Interviewer: What is the target?

Designer: It is an OmpR/PhoB-type domain-containing protein from Bacillota, and our sequence may cover just one domain of it.

Interviewer: These are the starting sequences.

Target: MRSGPFRLSSAERRLWKDGAEIVLTPTEWTLVKLLIEREGEGLSRDDILDAVWGRHYVGDLKIVDVNIRRIRQKLERNPSDPRHIETLWGYGYRWKRSDEQ

Starting minibinder: MSLEEIRRKLDELLEELMEKAKDNPEIYKLAEEFREALRAGASLDELWSKVDYLGYAVALYGSKDERRIMALIWKVFIDIYEEEEQ

What is the site like?

Designer: It is largely helical. The target offers a patch around Thr25, Pro26 and Thr27, with Arg13 on a nearby strand, and a loop carrying His56, Tyr57 and Val58. A helix presents nonpolar Ile63 and Val66 among positively charged Lys62, Arg69 and Arg70. The binder meets these with its third and fourth helices. Every structure here, and every gain, loss or tie, is a computational estimate rather than a measurement.

Interviewer: Do S49G and R68A together leave the target more firmly bound?

Designer: No, it is predicted to be held about as firmly. The binder's Ser49 only grazes the target's Thr25, and its Arg68 only grazes Val58. Neither replacement keeps a steady contact, so these side chains seem to contribute little. The starting sequence remains our working design.

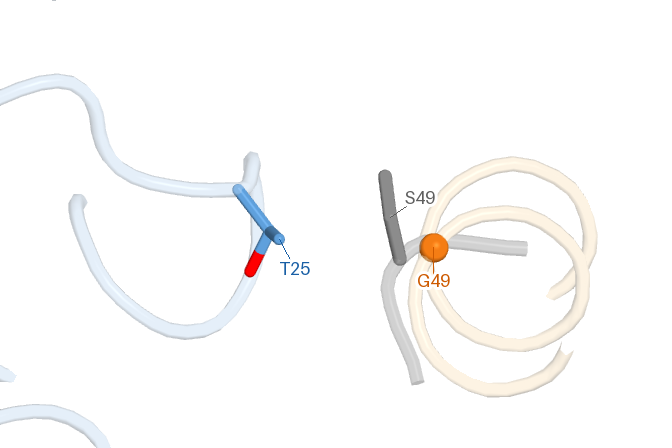
S49G beside the target's Thr25, with the old side chain gray, the new one orange and target residues blue. These views use one predicted model apiece and draw its polar contacts as dashes; only those that persist from model to model count as bonds in the text.

Interviewer: Is the Y53N mutant worth pursuing for binding?

Designer: No, it is predicted to bind worse. The binder's Tyr53 rests against the target's Pro26, and with asparagine the model finds no reliable arrangement of the complex. Aromatic rings stack well on proline, and a small polar amide probably cannot replace that surface.

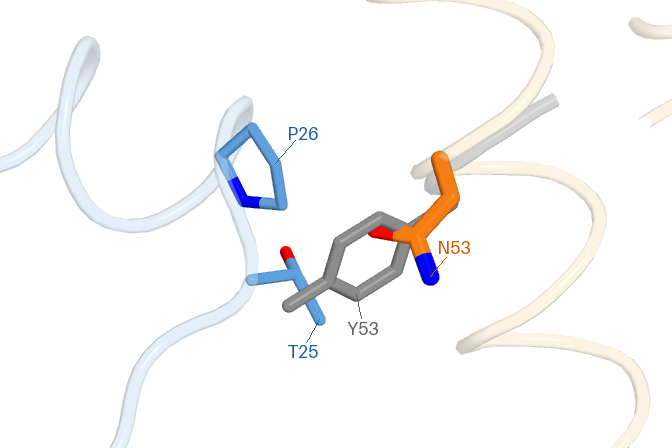
Y53N with the target's Thr25 and Pro26.

Interviewer: How would R68K with E85Q change engagement with the target?

Designer: Predicted engagement stays about the same, so neither is kept. The binder's Lys68 has no steady contact, and Gln85 gives up the salt bridge Glu85 makes to the target's Arg69. The binder's Glu82 pairs with that arginine instead, which may compensate.

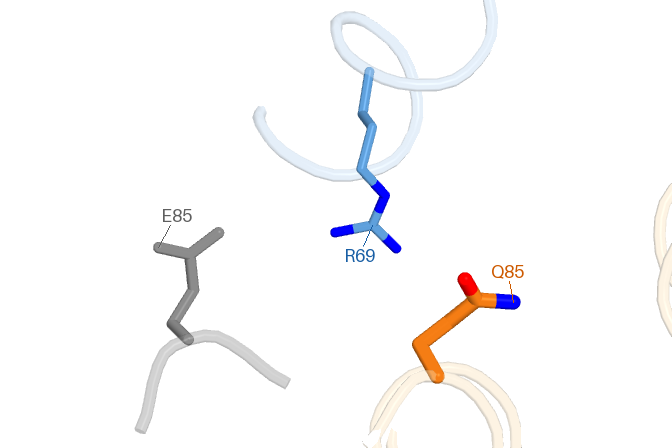
E85Q and the target's Arg69, with the old binder laid onto the new pose.

Interviewer: Is binding preserved, improved or reduced following D52N?

Designer: Greatly reduced, in the prediction. The binder's Asp52 nestles against the target's Thr25 and Thr27, hydrogen-bonding to both and to the Thr27 backbone. Asparagine is nearly the same size and removes a negative charge near the target's Glu28, yet the complex cannot be modelled with confidence. I infer that the threonines favor a charged carboxylate, whose oxygens both accept hydrogen bonds.

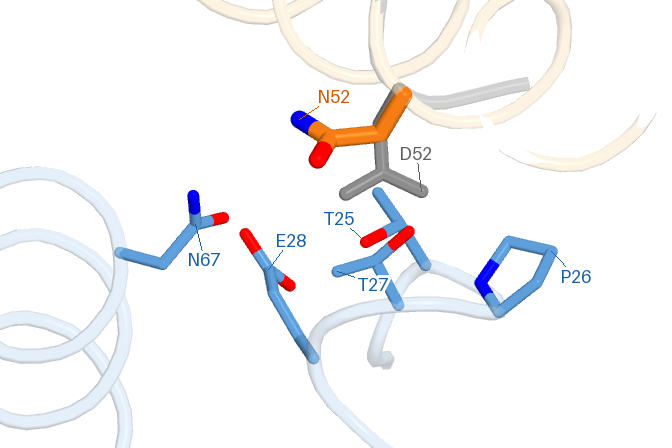
D52N laid onto the earlier design's pose, near the target's Thr25, Pro26, Thr27, Glu28 and Asn67.

Interviewer: Does A59K sacrifice binding strength?

Designer: No, predicted strength improves, and this becomes the working design. The binder's Ala59 merely brushes the target's Trp53, whereas lysine reaches far enough to hydrogen-bond to the backbone of the target's Val52. An amino group suits a backbone carbonyl, which may explain the gain. Other contacts shift too, with the binder's Trp48 gaining a hydrogen bond to the target's Glu28.

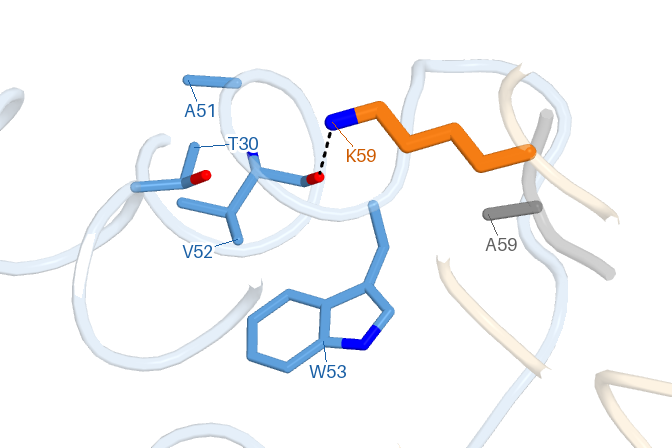
A59K with the target's Thr30, Ala51, Val52 and Trp53.

Interviewer: How would D52P change the interaction?

Designer: It is expected to weaken it severely. The aspartate's hydrogen bonds to the target's Thr25 and Thr27 are beyond proline, and no dependable pose emerges. Proline may also distort the binder's third helix.

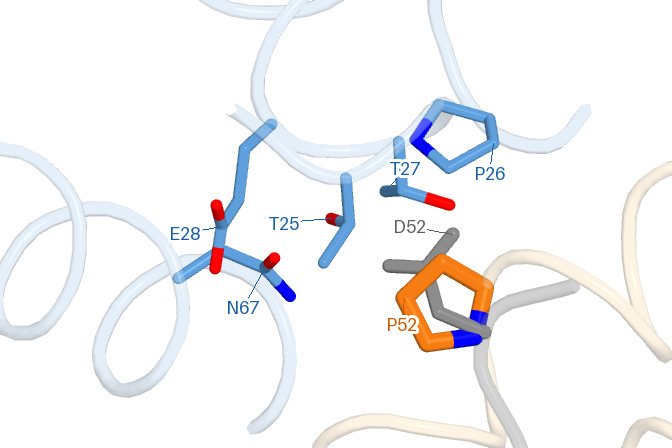
D52P laid onto the earlier design's pose, near the target's Thr25 to Glu28 and Asn67.

Interviewer: I'm curious whether Y53K with W74R holds the target more firmly than the working design does.

Designer: No, less firmly, by the prediction. The binder's Lys53 loses the tyrosine's contact with the target's Pro26, and its Tyr56 comes off that proline too. Arg74 still lies against the target's Ile63, as Trp74 does, and also meets Tyr57. The loss fits the earlier Y53N result, but either mutation could contribute.

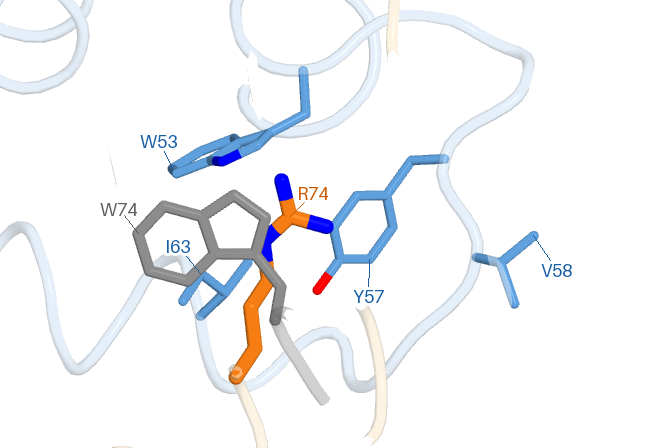
W74R with the target's Trp53, Tyr57, Val58 and Ile63.

Interviewer: Is A71G worth pursuing?

Designer: Not for binding, which is computed to be about unchanged. The binder's Ala71 sits against the target's Tyr57, while glycine only skims the loop from Tyr57 to Gly59. The methyl group seems to add little, though the working design retains it.

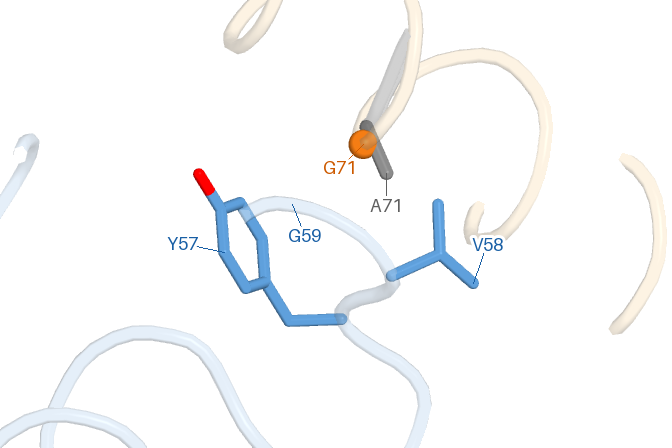
A71G beside the target's Tyr57, Val58 and Gly59.

Interviewer: What do D45E and G55S do to engagement?

Designer: They strengthen it in the prediction, and both are carried forward. The binder's Glu45 keeps the salt bridge Asp45 makes to the target's Arg70, using a longer side chain. Ser55 lightly touches the target's Trp53, where glycine has no steady contact, and the binder's Lys59 now leans on that ring. Serine may also steady the helix better than glycine, but I can't divide the credit between the mutations.

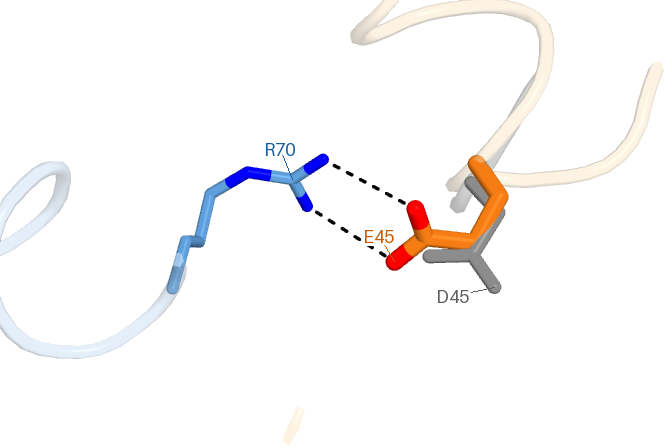
D45E with the target's Arg70.

Interviewer: Following D52Q and E82Q, is binding preserved, improved or reduced?

Designer: It is predicted to fall sharply, with no trustworthy pose. The binder loses the carboxylate that meets the target's Thr25 and Thr27, along with the one Glu82 offers to Arg69. Given the single mutants at position 52, I suspect D52Q, although this pair cannot establish that.

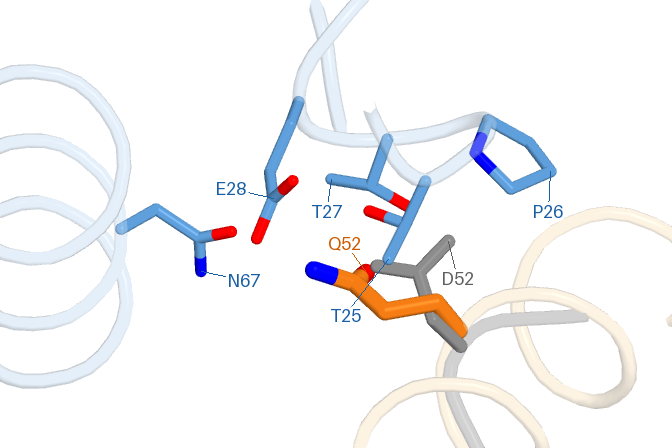
D52Q laid onto the earlier design's pose, near the target's Thr25 to Glu28 and Asn67.

Interviewer: Does Y81F cost any binding strength?

Designer: Yes, a great deal of predicted strength. In the working design, the binder's Tyr81 lies on the target's Val66 and hydrogen-bonds to Arg70. Phenylalanine lacks only the hydroxyl, yet it barely reaches either residue. That suggests the hydrogen bond also holds the ring in place against the valine.

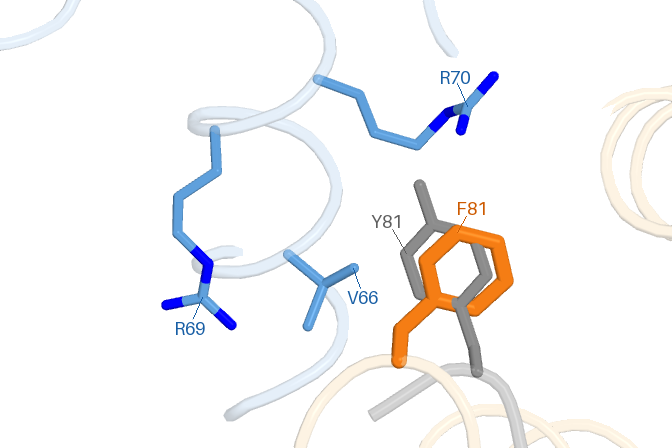
Y81F with the target's Val66, Arg69 and Arg70.

Interviewer: How would Y56R with E82D alter the interaction?

Designer: They would weaken it greatly, according to the model. The binder's Tyr56 hydrogen-bonds to the target's Arg13 and nestles against both Arg13 and Pro26. Arginine gives that up and puts a positive charge beside another. Meanwhile the binder's Asp82 forms a salt bridge with the target's Lys62, where Glu82 pairs with Arg69. Lost ring contacts and repulsion are plausible causes, though neither mutation is isolated.

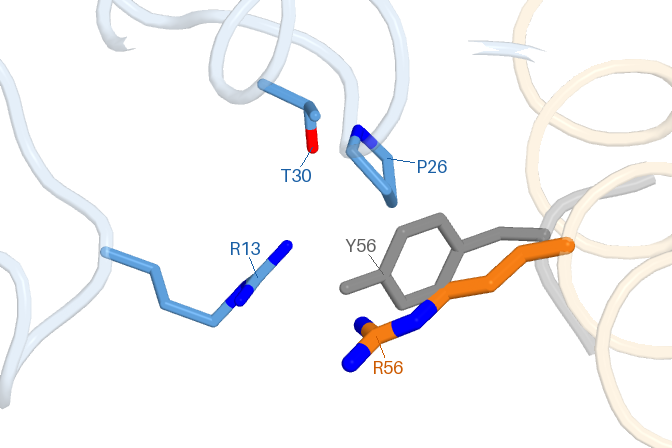
Y56R with the target's Arg13, Pro26 and Thr30.

Interviewer: Does D52M leave the target more firmly bound?

Designer: No, the prediction is far less firmly, and no convincing pose is found. Methionine offers nonpolar bulk, but presumably cannot satisfy the hydroxyls and backbone of the target's threonine patch as aspartate does.

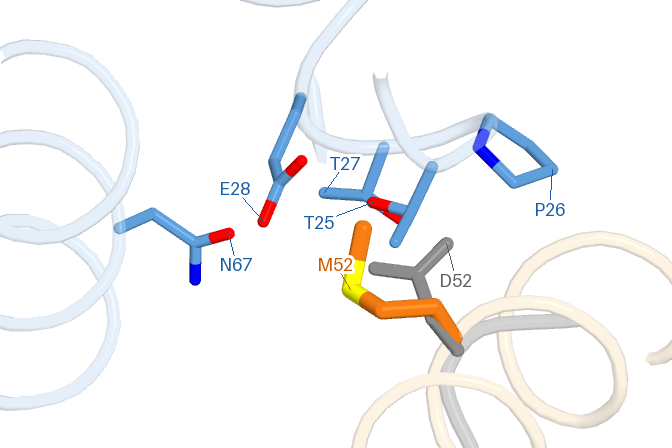
D52M laid onto the earlier design's pose, near the target's Thr25 to Glu28 and Asn67.

Interviewer: Is the mutant with D52V and Y56K worth pursuing?

Designer: No, it is expected to bind far worse, and its placement is uncertain. Valine has no side-chain group to hydrogen-bond with the target's Thr25 and Thr27, while lysine removes the ring that meets Arg13 and Pro26. Both mutations take contacts from the same region, and either could be responsible.

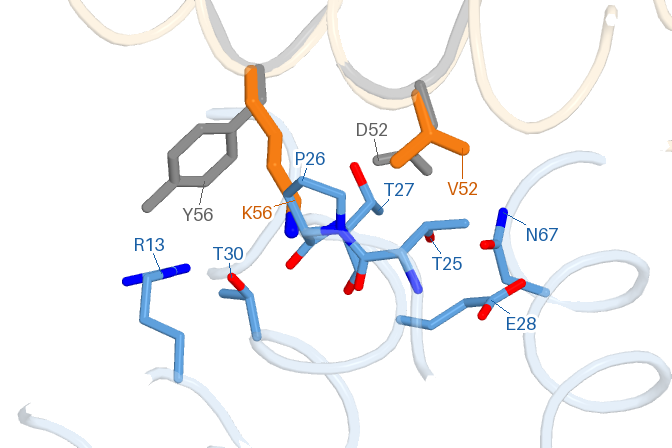
D52V and Y56K laid onto the earlier design's pose, near the target's Arg13, Thr25 to Glu28, Thr30 and Asn67.

Interviewer: How would S49M with E82Y change engagement?

Designer: They weaken predicted engagement. The binder's Met49 settles against the target's Thr25, which serine hardly reaches. Tyr82 gives up the glutamate's contact with the target's Lys62 and its salt bridge to Arg69, and only grazes Val66. A bulky side chain may fit poorly at either position, but the contacts don't settle which.

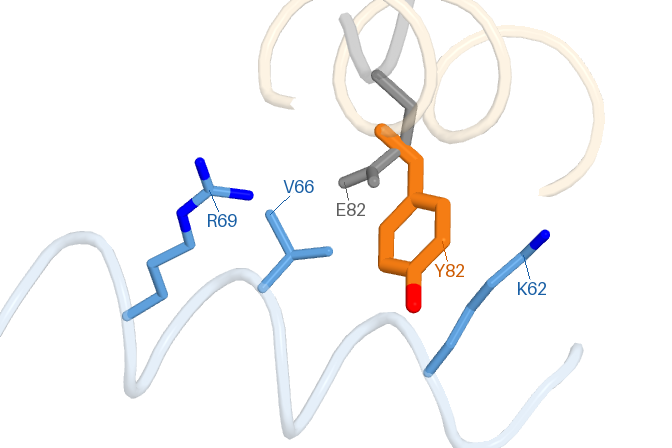
E82Y with the target's Lys62, Val66 and Arg69.

Interviewer: Is binding preserved, improved or reduced after R67A and E82L?

Designer: Improved, in the prediction, and both join the working design. The binder's Ala67 touches the target's His56, as Arg67 does. Leu82 abandons the salt bridge and makes only glancing contact with the target's Lys62, Val66 and Arg69. These contacts don't explain the gain, and neither mutation can claim it alone. They do suggest that this salt bridge is dispensable, so its loss is a poor explanation for the previous mutant.

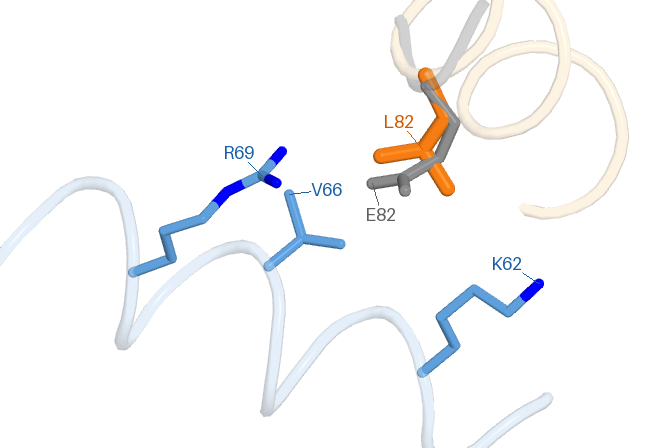
E82L with the target's Lys62, Val66 and Arg69.

Interviewer: Does K64P with W74N sacrifice binding strength?

Designer: Yes, predicted strength drops. The binder's Pro64 loses the lysine's faint contact with the target's His56, and its Ala67 comes away from that histidine too. Asn74 still meets the target's Ile63, but swaps the tryptophan's packing against Tyr57 for a hydrogen bond. That may be a poor exchange for a broad ring, though the proline could also contribute.

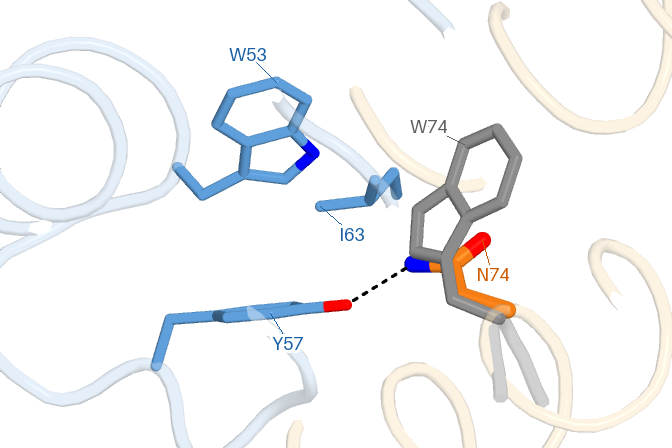
W74N with the target's Trp53, Tyr57 and Ile63.

Interviewer: How would K64P with S49L affect the interaction?

Designer: The model suggests it likely wouldn't change, so the working design stands. The binder's Leu49 just brushes the target's Thr25, where serine now has no steady contact, and Pro64 rests on His56. Proline appears tolerable here, which points toward W74N as the trouble in the previous mutant, without proving it.

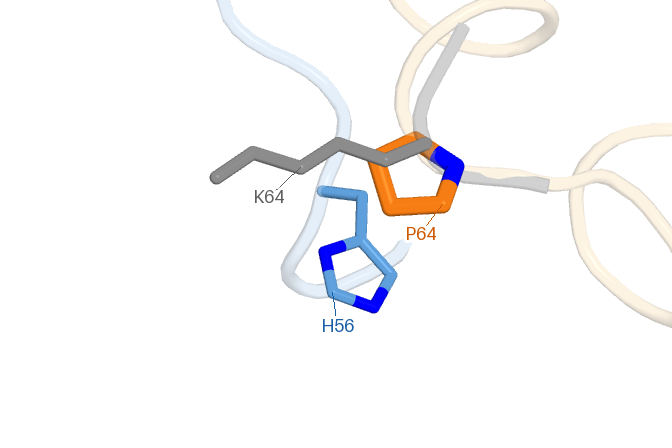
K64P beside the target's His56.

Interviewer: Do Y56T and W74N leave the target more firmly bound than the working design does?

Designer: No, the computed hold is much weaker. The binder's Thr56 still touches the target's Pro26, but loses the tyrosine's hydrogen bond and packing with Arg13. Asn74 keeps Ile63 and loses Tyr57. The drop is larger than with K64P and W74N, so Tyr56 probably matters. Threonine adds no charge, which suggests that repulsion isn't the only cost of replacing this tyrosine.

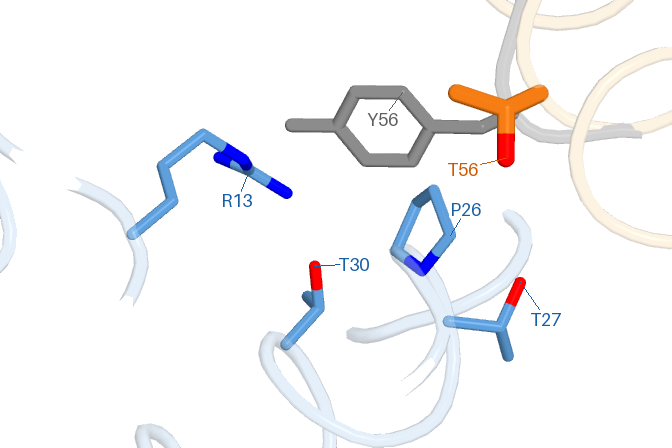
Y56T with the target's Arg13, Pro26, Thr27 and Thr30.

Interviewer: Which design comes out best overall?

Designer: The one carrying D45E, G55S, A59K, R67A and E82L. It is predicted to bind far better than the start, and its interface is modelled with confidence.

Final design: MSLEEIRRKLDELLEELMEKAKDNPEIYKLAEEFREALRAGASLEELWSKVDYLSYAVKLYGSKDEARIMALIWKVFIDIYLEEEQ

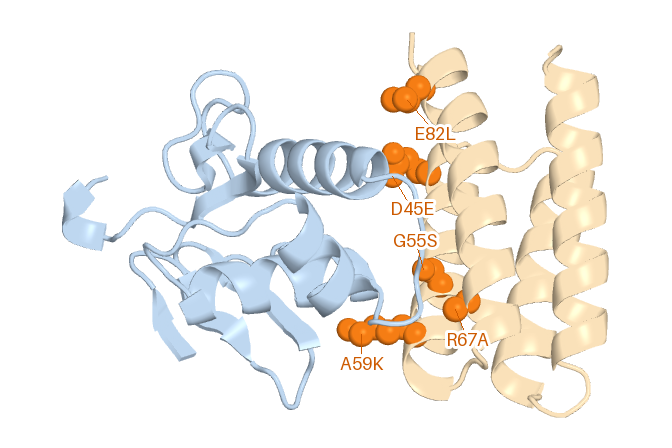
The whole final complex, with the target pale blue, the binder pale orange and side chains that differ from the start as orange spheres.

Interviewer: What does this target want from a binder?

Designer: The predictions favor aspartate at binder position 52, hydrogen-bonding to the target's Thr25 and Thr27, and tyrosine at 81, with its ring on Val66 and its hydroxyl at Arg70. They favor Tyr53 against the target's Pro26 and lysine at 59 reaching the Val52 backbone. Tyr56 against the target's Arg13 and Pro26, and Trp74 against Tyr57 and Ile63, also look valuable, though that evidence comes from paired mutations.

The favored design keeps acidic side chains at 45 and 85, facing the target's Arg70 and Arg69, although the latter seems replaceable. Its Trp48 and Ile78 cover the target's helix around Ile63 and Val66, but no mutant tests them. Binder positions 49, 64, 68 and 71 tolerate some change, and 82 needs no charge.

The predictions argue against replacing Asp52, even with asparagine, and against removing the Tyr81 hydroxyl. They also discourage putting a positive charge beside the target's Arg13, or trading the interface's aromatic rings for small polar or charged side chains.